Side-chain replacements in a minibinder for a bacterial transcriptional regulator

The target was a bacterial winged helix-turn-helix transcriptional regulator, possibly a single domain of it.

Target sequence: MQLNLNPCPVGVTLALISDKWKIYIIHELQGGPRRPGEMRRLLKGISQKVLTENLRSMEKDGLLIRAVCGEVPPRVEYSLTELGGSLSPGLEAMFDWGSEYLQR

Starting minibinder: SSVPEQQFALAQAMAAFGEELGKGSETEKKATKSEEKMVKAYEKLKKDPKKEKDFKKAFDDFNKDFVEWMKDAKARQ

Predicted complex (target, then binder):
Amino acid sequence: MQLNLNPCPVGVTLALISDKWKIYIIHELQGGPRRPGEMRRLLKGISQKVLTENLRSMEKDGLLIRAVCGEVPPRVEYSLTELGGSLSPGLEAMFDWGSEYLQR
Amino acid sequence: SSVPEQQFALAQAMAAFGEELGKGSETEKKATKSEEKMVKAYEKLKKDPKKEKDFKKAFDDFNKDFVEWMKDAKARQ
Repeated sequence: MQLNLNPCPVGVTLALISDKWKIYIIHELQGGPRRPGEMRRLLKGISQKVLTENLRSMEKDGLLIRAVCGEVPPRVEYSLTELGGSLSPGLEAMFDWGSEYLQR
Repeated sequence: SSVPEQQFALAQAMAAFGEELGKGSETEKKATKSEEKMVKAYEKLKKDPKKEKDFKKAFDDFNKDFVEWMKDAKARQ
């Protein structure tokens, strides 16, 4: 196996295909930066706690960045990193495969 | 790790995931071929930073083929 299995993008990939909220977050951020409130409205059924936990986890893994804009009052936005944006199509396709498999 | 290095590692992990789903399909063969081109492009990038654009192109080509591979694999479930 050529994979690096230490705390690395491989582990993040595997966790993502097992967690619908992370995939949904990636999907909603493909259109550009979004505020947490926007994301909560778009992600029907997610709790604030689960949304916050996923956003922080994905930020730590390098898939998205949290920005504080210079407005008054300050606005927090999340956007995909280059890494997150470039991996989104493959990760979504893997998730879609897994969802169909589980329904068989 | 640099972004290309992380992209390369994740793409290889994705390809390995795909191999566990089965072999022999035309979409699998196409993704395998584009993965091989990406590996060669990454090796060149390791020797010459000016090759980053070439690597990114090869990485994008693999991503497209991988997405089609996964769609095909999903349809055959």

Nothing was measured in a laboratory: every structure and every effect on binding was a computed prediction.

We began with p.Ala13Trp, in the binder's first helix. The variant's engagement with the target likely faded relative to the reference, meaning the best design so far. Alanine had only grazed target Val10, and tryptophan, for all its bulk, only grazed target Pro7. Far away, binder Gln77 gained a hydrogen bond to target Arg104 but lost hold of Glu100 and Tyr101. The large ring apparently found no useful surface to cover.

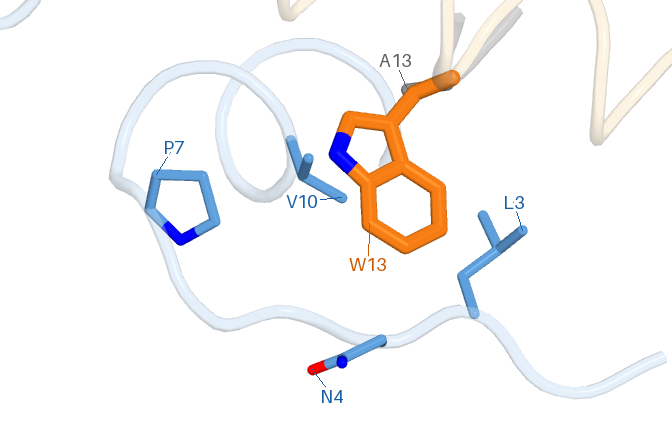
The p.Ala13Trp replacement near target Pro7 and Val10, with the old side chain gray, the new one orange and target residues blue. Only one of the repeated predictions is pictured each time, with dashes for its possible hydrogen bonds; only those that persist from model to model count as bonds in the text.

The next trial, p.Val3His, was predicted to render the binder far less potent. Valine, near the start of the first helix, had rested against target Glu82. With histidine, the complex had no reliable predicted arrangement. We might infer that this spot preferred a compact, nonpolar group, even beside an acidic residue.

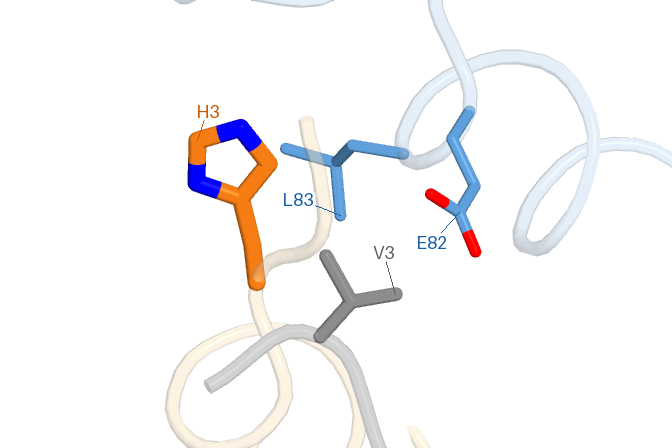
The p.Val3His replacement beside target Glu82 and Leu83.

For p.Gln12Lys, also in the first helix, the computed verdict was detrimental. Neither glutamine nor lysine touched the target consistently, and the only contact change was a gain, between binder Leu10 and target Leu16. The replacement added a positive charge, but the contacts did not explain the loss.

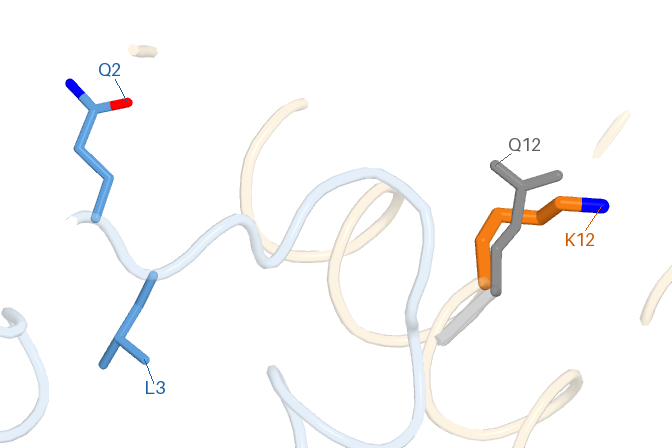
The p.Gln12Lys replacement, shown with target Gln2 and Leu3.

When p.Val67Tyr was made in the third helix, predicted binding went down sharply. Valine had nestled against target Pro89 and Ala93, whereas the tyrosine variant could not be placed with confidence. Those small target side chains lie close to their own helix, so a long aromatic group plausibly had too little room.

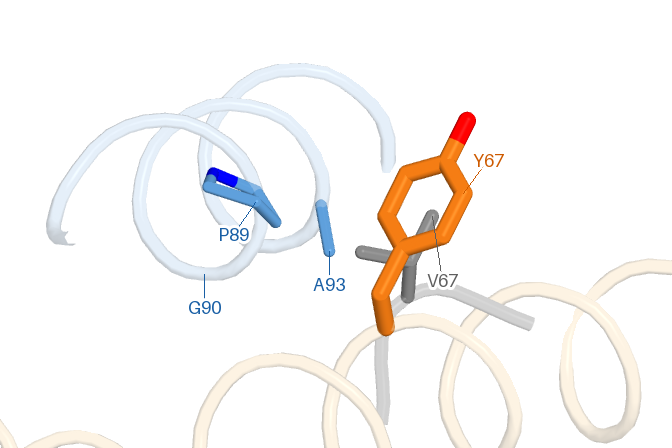
The p.Val67Tyr replacement opposite target Pro89, Gly90 and Ala93.

One position earlier, with p.Phe66Ala, engagement likely weakened greatly. The phenylalanine had covered target Gly90 and Met94, and without it no dependable binding arrangement emerged. Glycine leaves a hollow on a helix surface that a ring can fill, and alanine was presumably too short to do so. The ring may also have supported the binder's own fold.

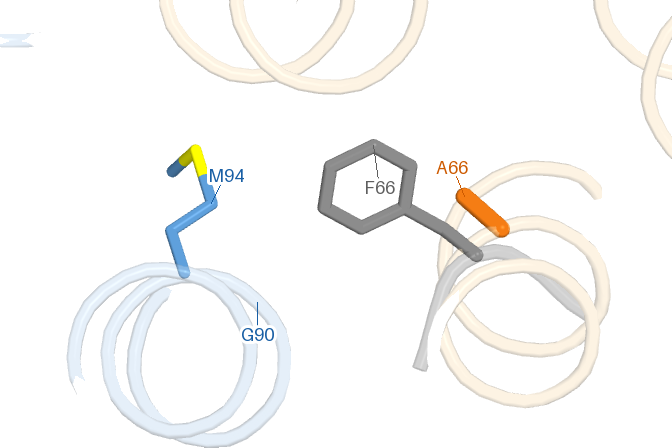
The p.Phe66Ala replacement facing target Gly90 and Met94.

Back in the first helix, p.Leu10Phe was predicted to make the binder more potent. Both the old leucine and the new phenylalanine leaned on target Leu87, so no new partner accounted for the gain. A broader, flatter hydrophobic side chain may simply have filled the space better. This variant became the reference.

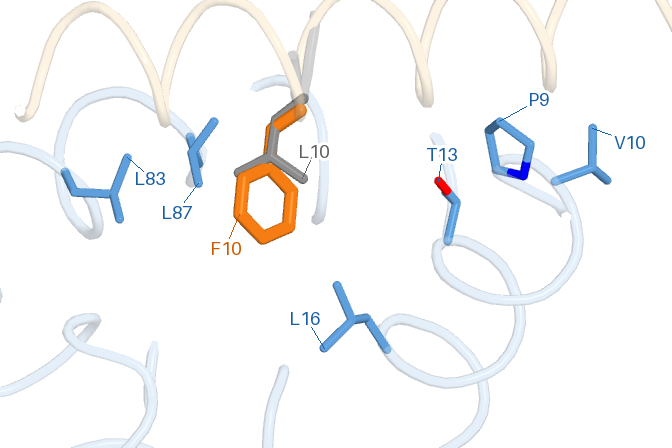
The p.Leu10Phe replacement among target Pro9, Thr13, Leu16, Leu83 and Leu87.

On that background came p.Gln6Phe, one helical turn earlier, and the prediction judged it detrimental. Glutamine had touched target Leu83, while phenylalanine also reached Val12 and Leu87. However, the binder shifted. Its Phe10 picked up target Thr13, Leu91 and Met94, but its Val3, Phe17 and Met70 parted from target Glu82, Ile17 and Met94, respectively. The local hydrophobic gain seemed to come at the expense of the wider fit.

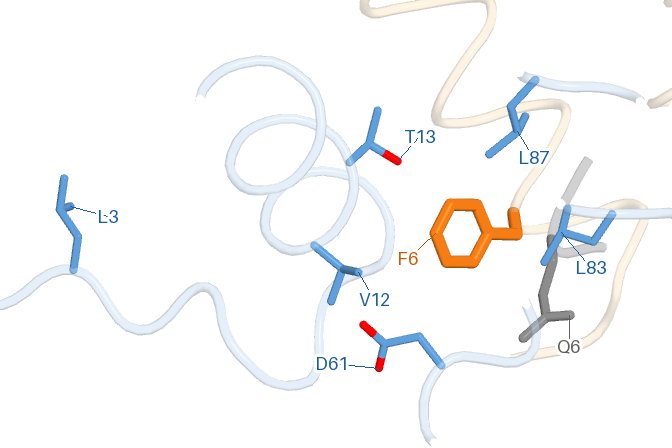
The p.Gln6Phe replacement with target Val12, Leu83 and Leu87.

With p.Phe10Glu, modelled binding dropped steeply. The ring that had lain against target Leu87 gave way to a carboxylate, and the binder no longer had a credible position on the target. Burying a charge among leucines means stripping away its water with nothing to compensate, a likely reason for the loss.

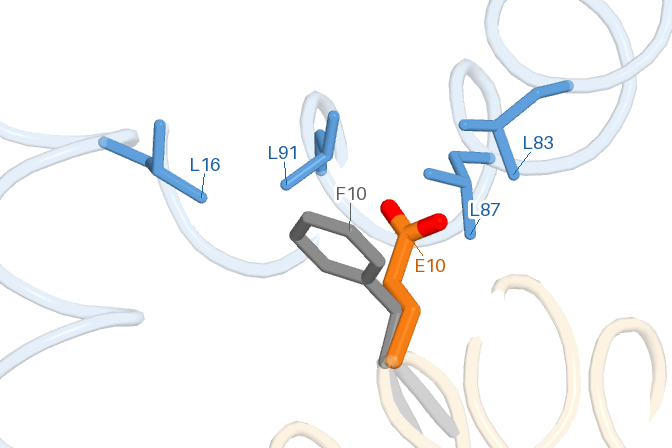
The p.Phe10Glu variant laid onto the earlier design's pose, near target Leu16, Leu83, Leu87 and Leu91.

The p.Val67Pro variant's engagement likely fell a long way. Of valine's target partners, proline kept Ala93 and lost Pro89, and the binder moved. Its Val3 traded target Glu82 for Leu83 and its Phe10 gained Gly90 and Leu91, while its Phe17 left target Ile17 and its Met70 left Met94. Proline cannot donate a backbone hydrogen bond, so it may have distorted the third helix.

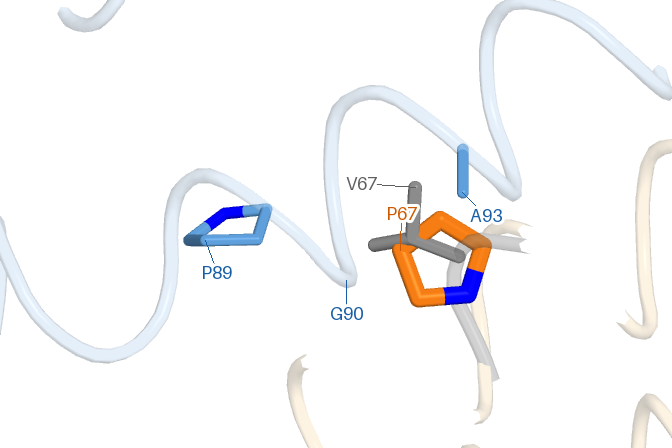
The p.Val67Pro replacement opposite target Pro89, Gly90 and Ala93.

A turn earlier in that helix, p.Asn63Gln was expected to render the binder more potent. Asparagine had hydrogen-bonded to the backbone of target Ser86. Glutamine kept that bond, added one to the backbone of Gly90, and lay against Pro89 and Gly90. Its extra methylene apparently gave the amide the reach to use backbone left exposed by glycine.

Other contacts moved too. Binder Met14 and Phe66 lost target Gly90, and binder Met70 lost Met94. Meanwhile binder Val3 gained target Leu83, and binder Gln6 met Asn4 and hydrogen-bonded to the backbone of Leu5. This design, carrying both Phe10 and Gln63, became the reference.

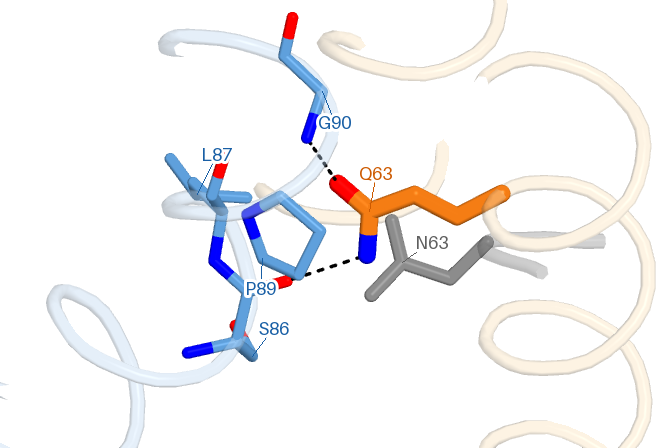
The p.Asn63Gln replacement alongside target Ser86, Leu87, Pro89 and Gly90.

The computed verdict on p.Phe10Ile was strongly detrimental. In the new reference, Phe10 spanned target Thr13, Leu87, Gly90, Leu91 and Met94, but isoleucine reached only Leu87. Binder Met14 and Phe59 gained contacts nearby, yet binder Gln6 and Ala9 let go of the target's N-terminal loop. Hydrophobicity alone was apparently insufficient without the breadth of the ring.

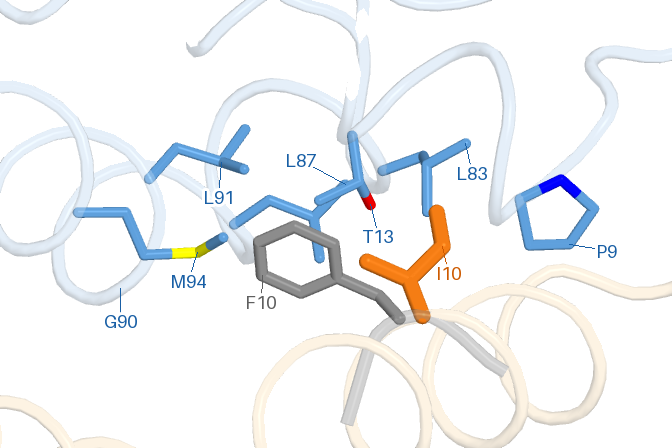
The p.Phe10Ile replacement among target Thr13, Leu87, Gly90, Leu91 and Met94.

When we turned to p.Gln63Ser, predicted binding went down. Serine just brushed target Ser86, giving up glutamine's backbone hydrogen bonds and its contact with Pro89 and Gly90. Binder Phe66 regained target Gly90, but binder Gln6 lost Asn4 and Leu5. Serine was polar but probably too short, consistent with the advantage of glutamine over asparagine.

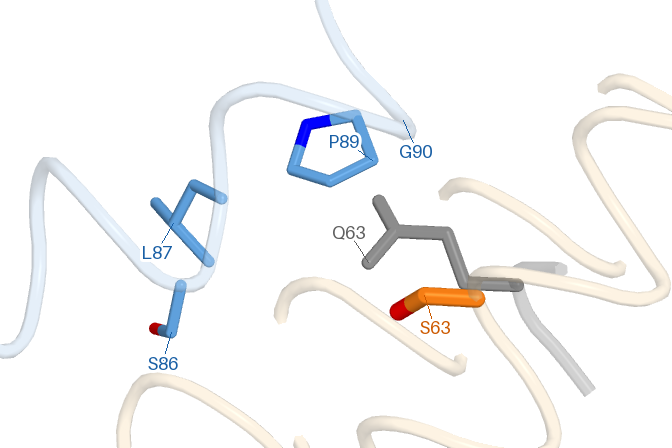
The p.Gln63Ser replacement alongside target Ser86, Pro89 and Gly90.

With p.Val67Ile, engagement likely diminished. Isoleucine touched the same target residues as valine, Pro89 and Ala93. The losses were distant: binder Val3, Gln6 and Ala9 separated from target Leu83, Asn4 and Pro9, respectively. Even one added carbon may have altered how the binder sat, which would fit the larger penalty for tyrosine.

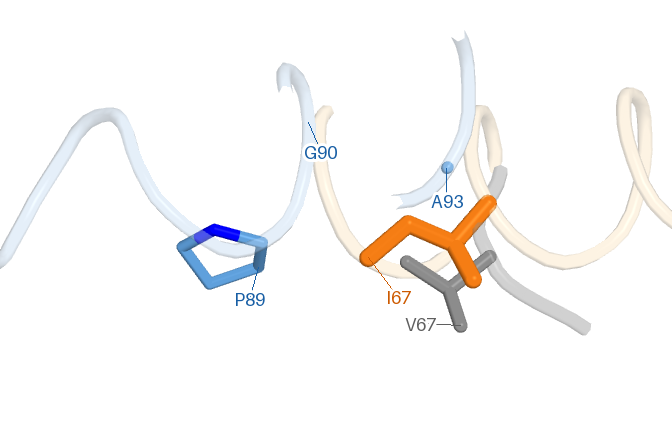
The p.Val67Ile replacement opposite target Pro89 and Ala93.

The replacement p.Gln6Thr was predicted to leave the binder much less potent. Threonine retained target Leu83 but lost glutamine's contact with Asn4 and its hydrogen bond to the Leu5 backbone. Binder Ala13 also came away from target Pro9, Val10 and Thr13. Taken with the phenylalanine trial, this suggested that position 6 needed both length and a polar tip.

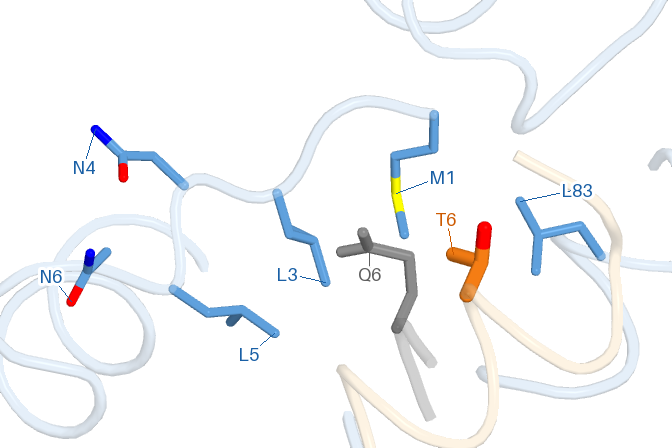
The p.Gln6Thr replacement near target Asn4, Leu5 and Leu83.

At the binder's C-terminal tip, p.Gln77Val came out as detrimental in the prediction. In this reference, glutamine only skimmed target Trp97 and Tyr101, whereas valine settled against both, along with Glu100 and Arg104. Binder Met14 also regained target Gly90. At the other end, though, binder Gln6 lost target Asn4 and the bond to Leu5, which may have outweighed those gains.

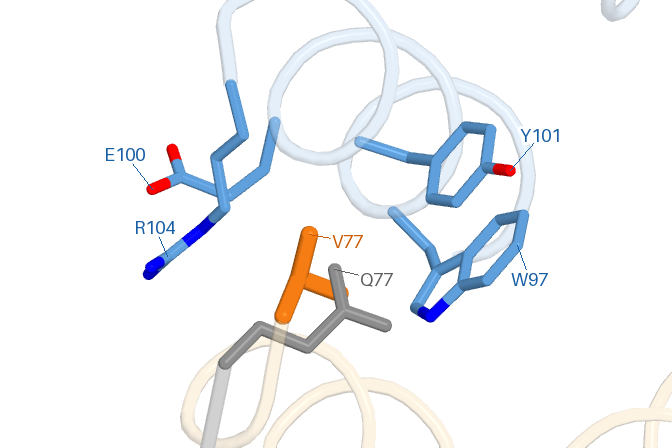
The p.Gln77Val replacement by target Trp97, Glu100, Tyr101 and Arg104.

After p.Phe59Thr in the third helix, expected binding fell heavily. Phenylalanine had lain over target Ser86, and the threonine variant gave no trustworthy arrangement of the complex. A small, polar, branched side chain probably could not replace the ring's surface, and it may also have suited the helix less well.

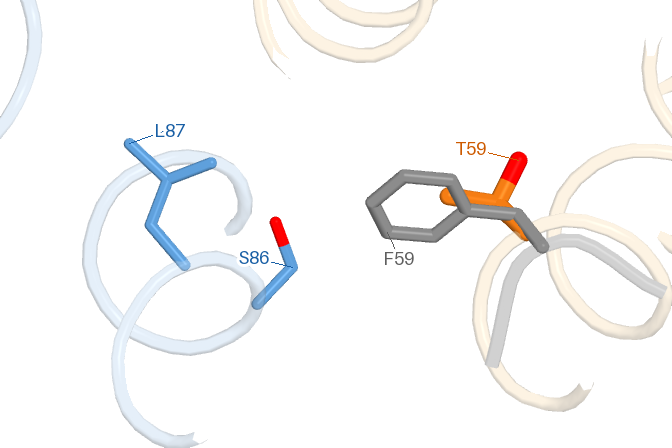
The p.Phe59Thr replacement beside target Ser86 and Leu87.

With p.Phe10Leu, which restored the starting residue while keeping Gln63, engagement likely declined greatly. Like isoleucine, leucine held only target Leu87, giving up Thr13, Gly90, Leu91 and Met94. Binder Met14 and Phe66 returned to target Gly90, and binder Met70 to Met94, but binder Val3 lost Leu83 and binder Gln6 lost the N-terminal loop. Gln63 thus did not appear to make the ring dispensable.

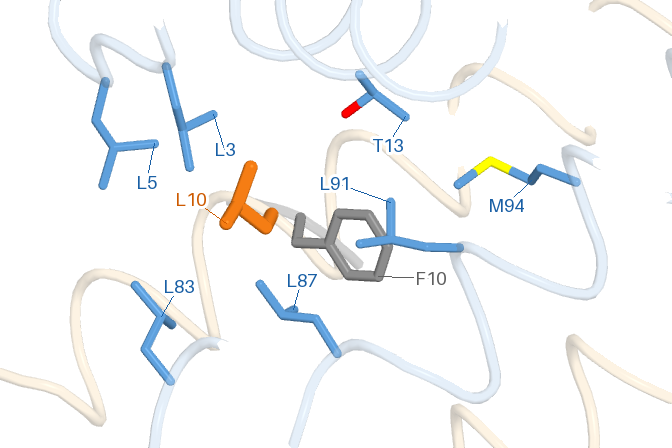
The p.Phe10Leu replacement among target Thr13, Leu87, Leu91 and Met94.

The best design overall carried p.Leu10Phe and p.Asn63Gln. It had a confidently modelled interface and was predicted to bind far better than the starting design.

Final sequence: SSVPEQQFAFAQAMAAFGEELGKGSETEKKATKSEEKMVKAYEKLKKDPKKEKDFKKAFDDFQKDFVEWMKDAKARQ

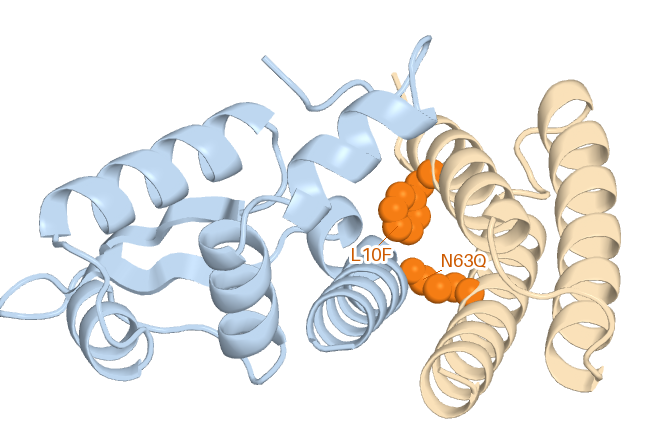
The whole final complex, with the target pale blue, the binder pale orange and the side chains that differ from the start as orange spheres.

So what did this target want from a binder? The predictions favored aromatic rings along the target helix running from Ser86 to Met94. Binder Phe10 covered the hydrophobic patch around target Leu87, Leu91 and Met94, where leucine, isoleucine and glutamate all fell short. Binder Phe59 and Phe66 flanked it, and neither tolerated the smaller residue tried. Binder Met14, Phe17, Leu21 and Met70 extended the hydrophobic surface, Gln7 hydrogen-bonded to target Ser86, Lys56 formed a salt bridge with target Glu82, and Lys74 lay against target Asp96 and Glu100, although none of these was tested.

The predictions also favored long, neutral amides that could reach target backbone: binder Gln63 for Ser86 and Gly90, and binder Gln6 for Leu5. Small side chains were preferred elsewhere, with valine at binder positions 3 and 67 and alanine at 13, and glutamine fared better than the alternatives tried at 12 and 77. The things to avoid were buried charge at position 10, proline or added bulk at 67, shorter side chains at 6 and 63, and replacements that gained contacts locally while loosening the fit elsewhere.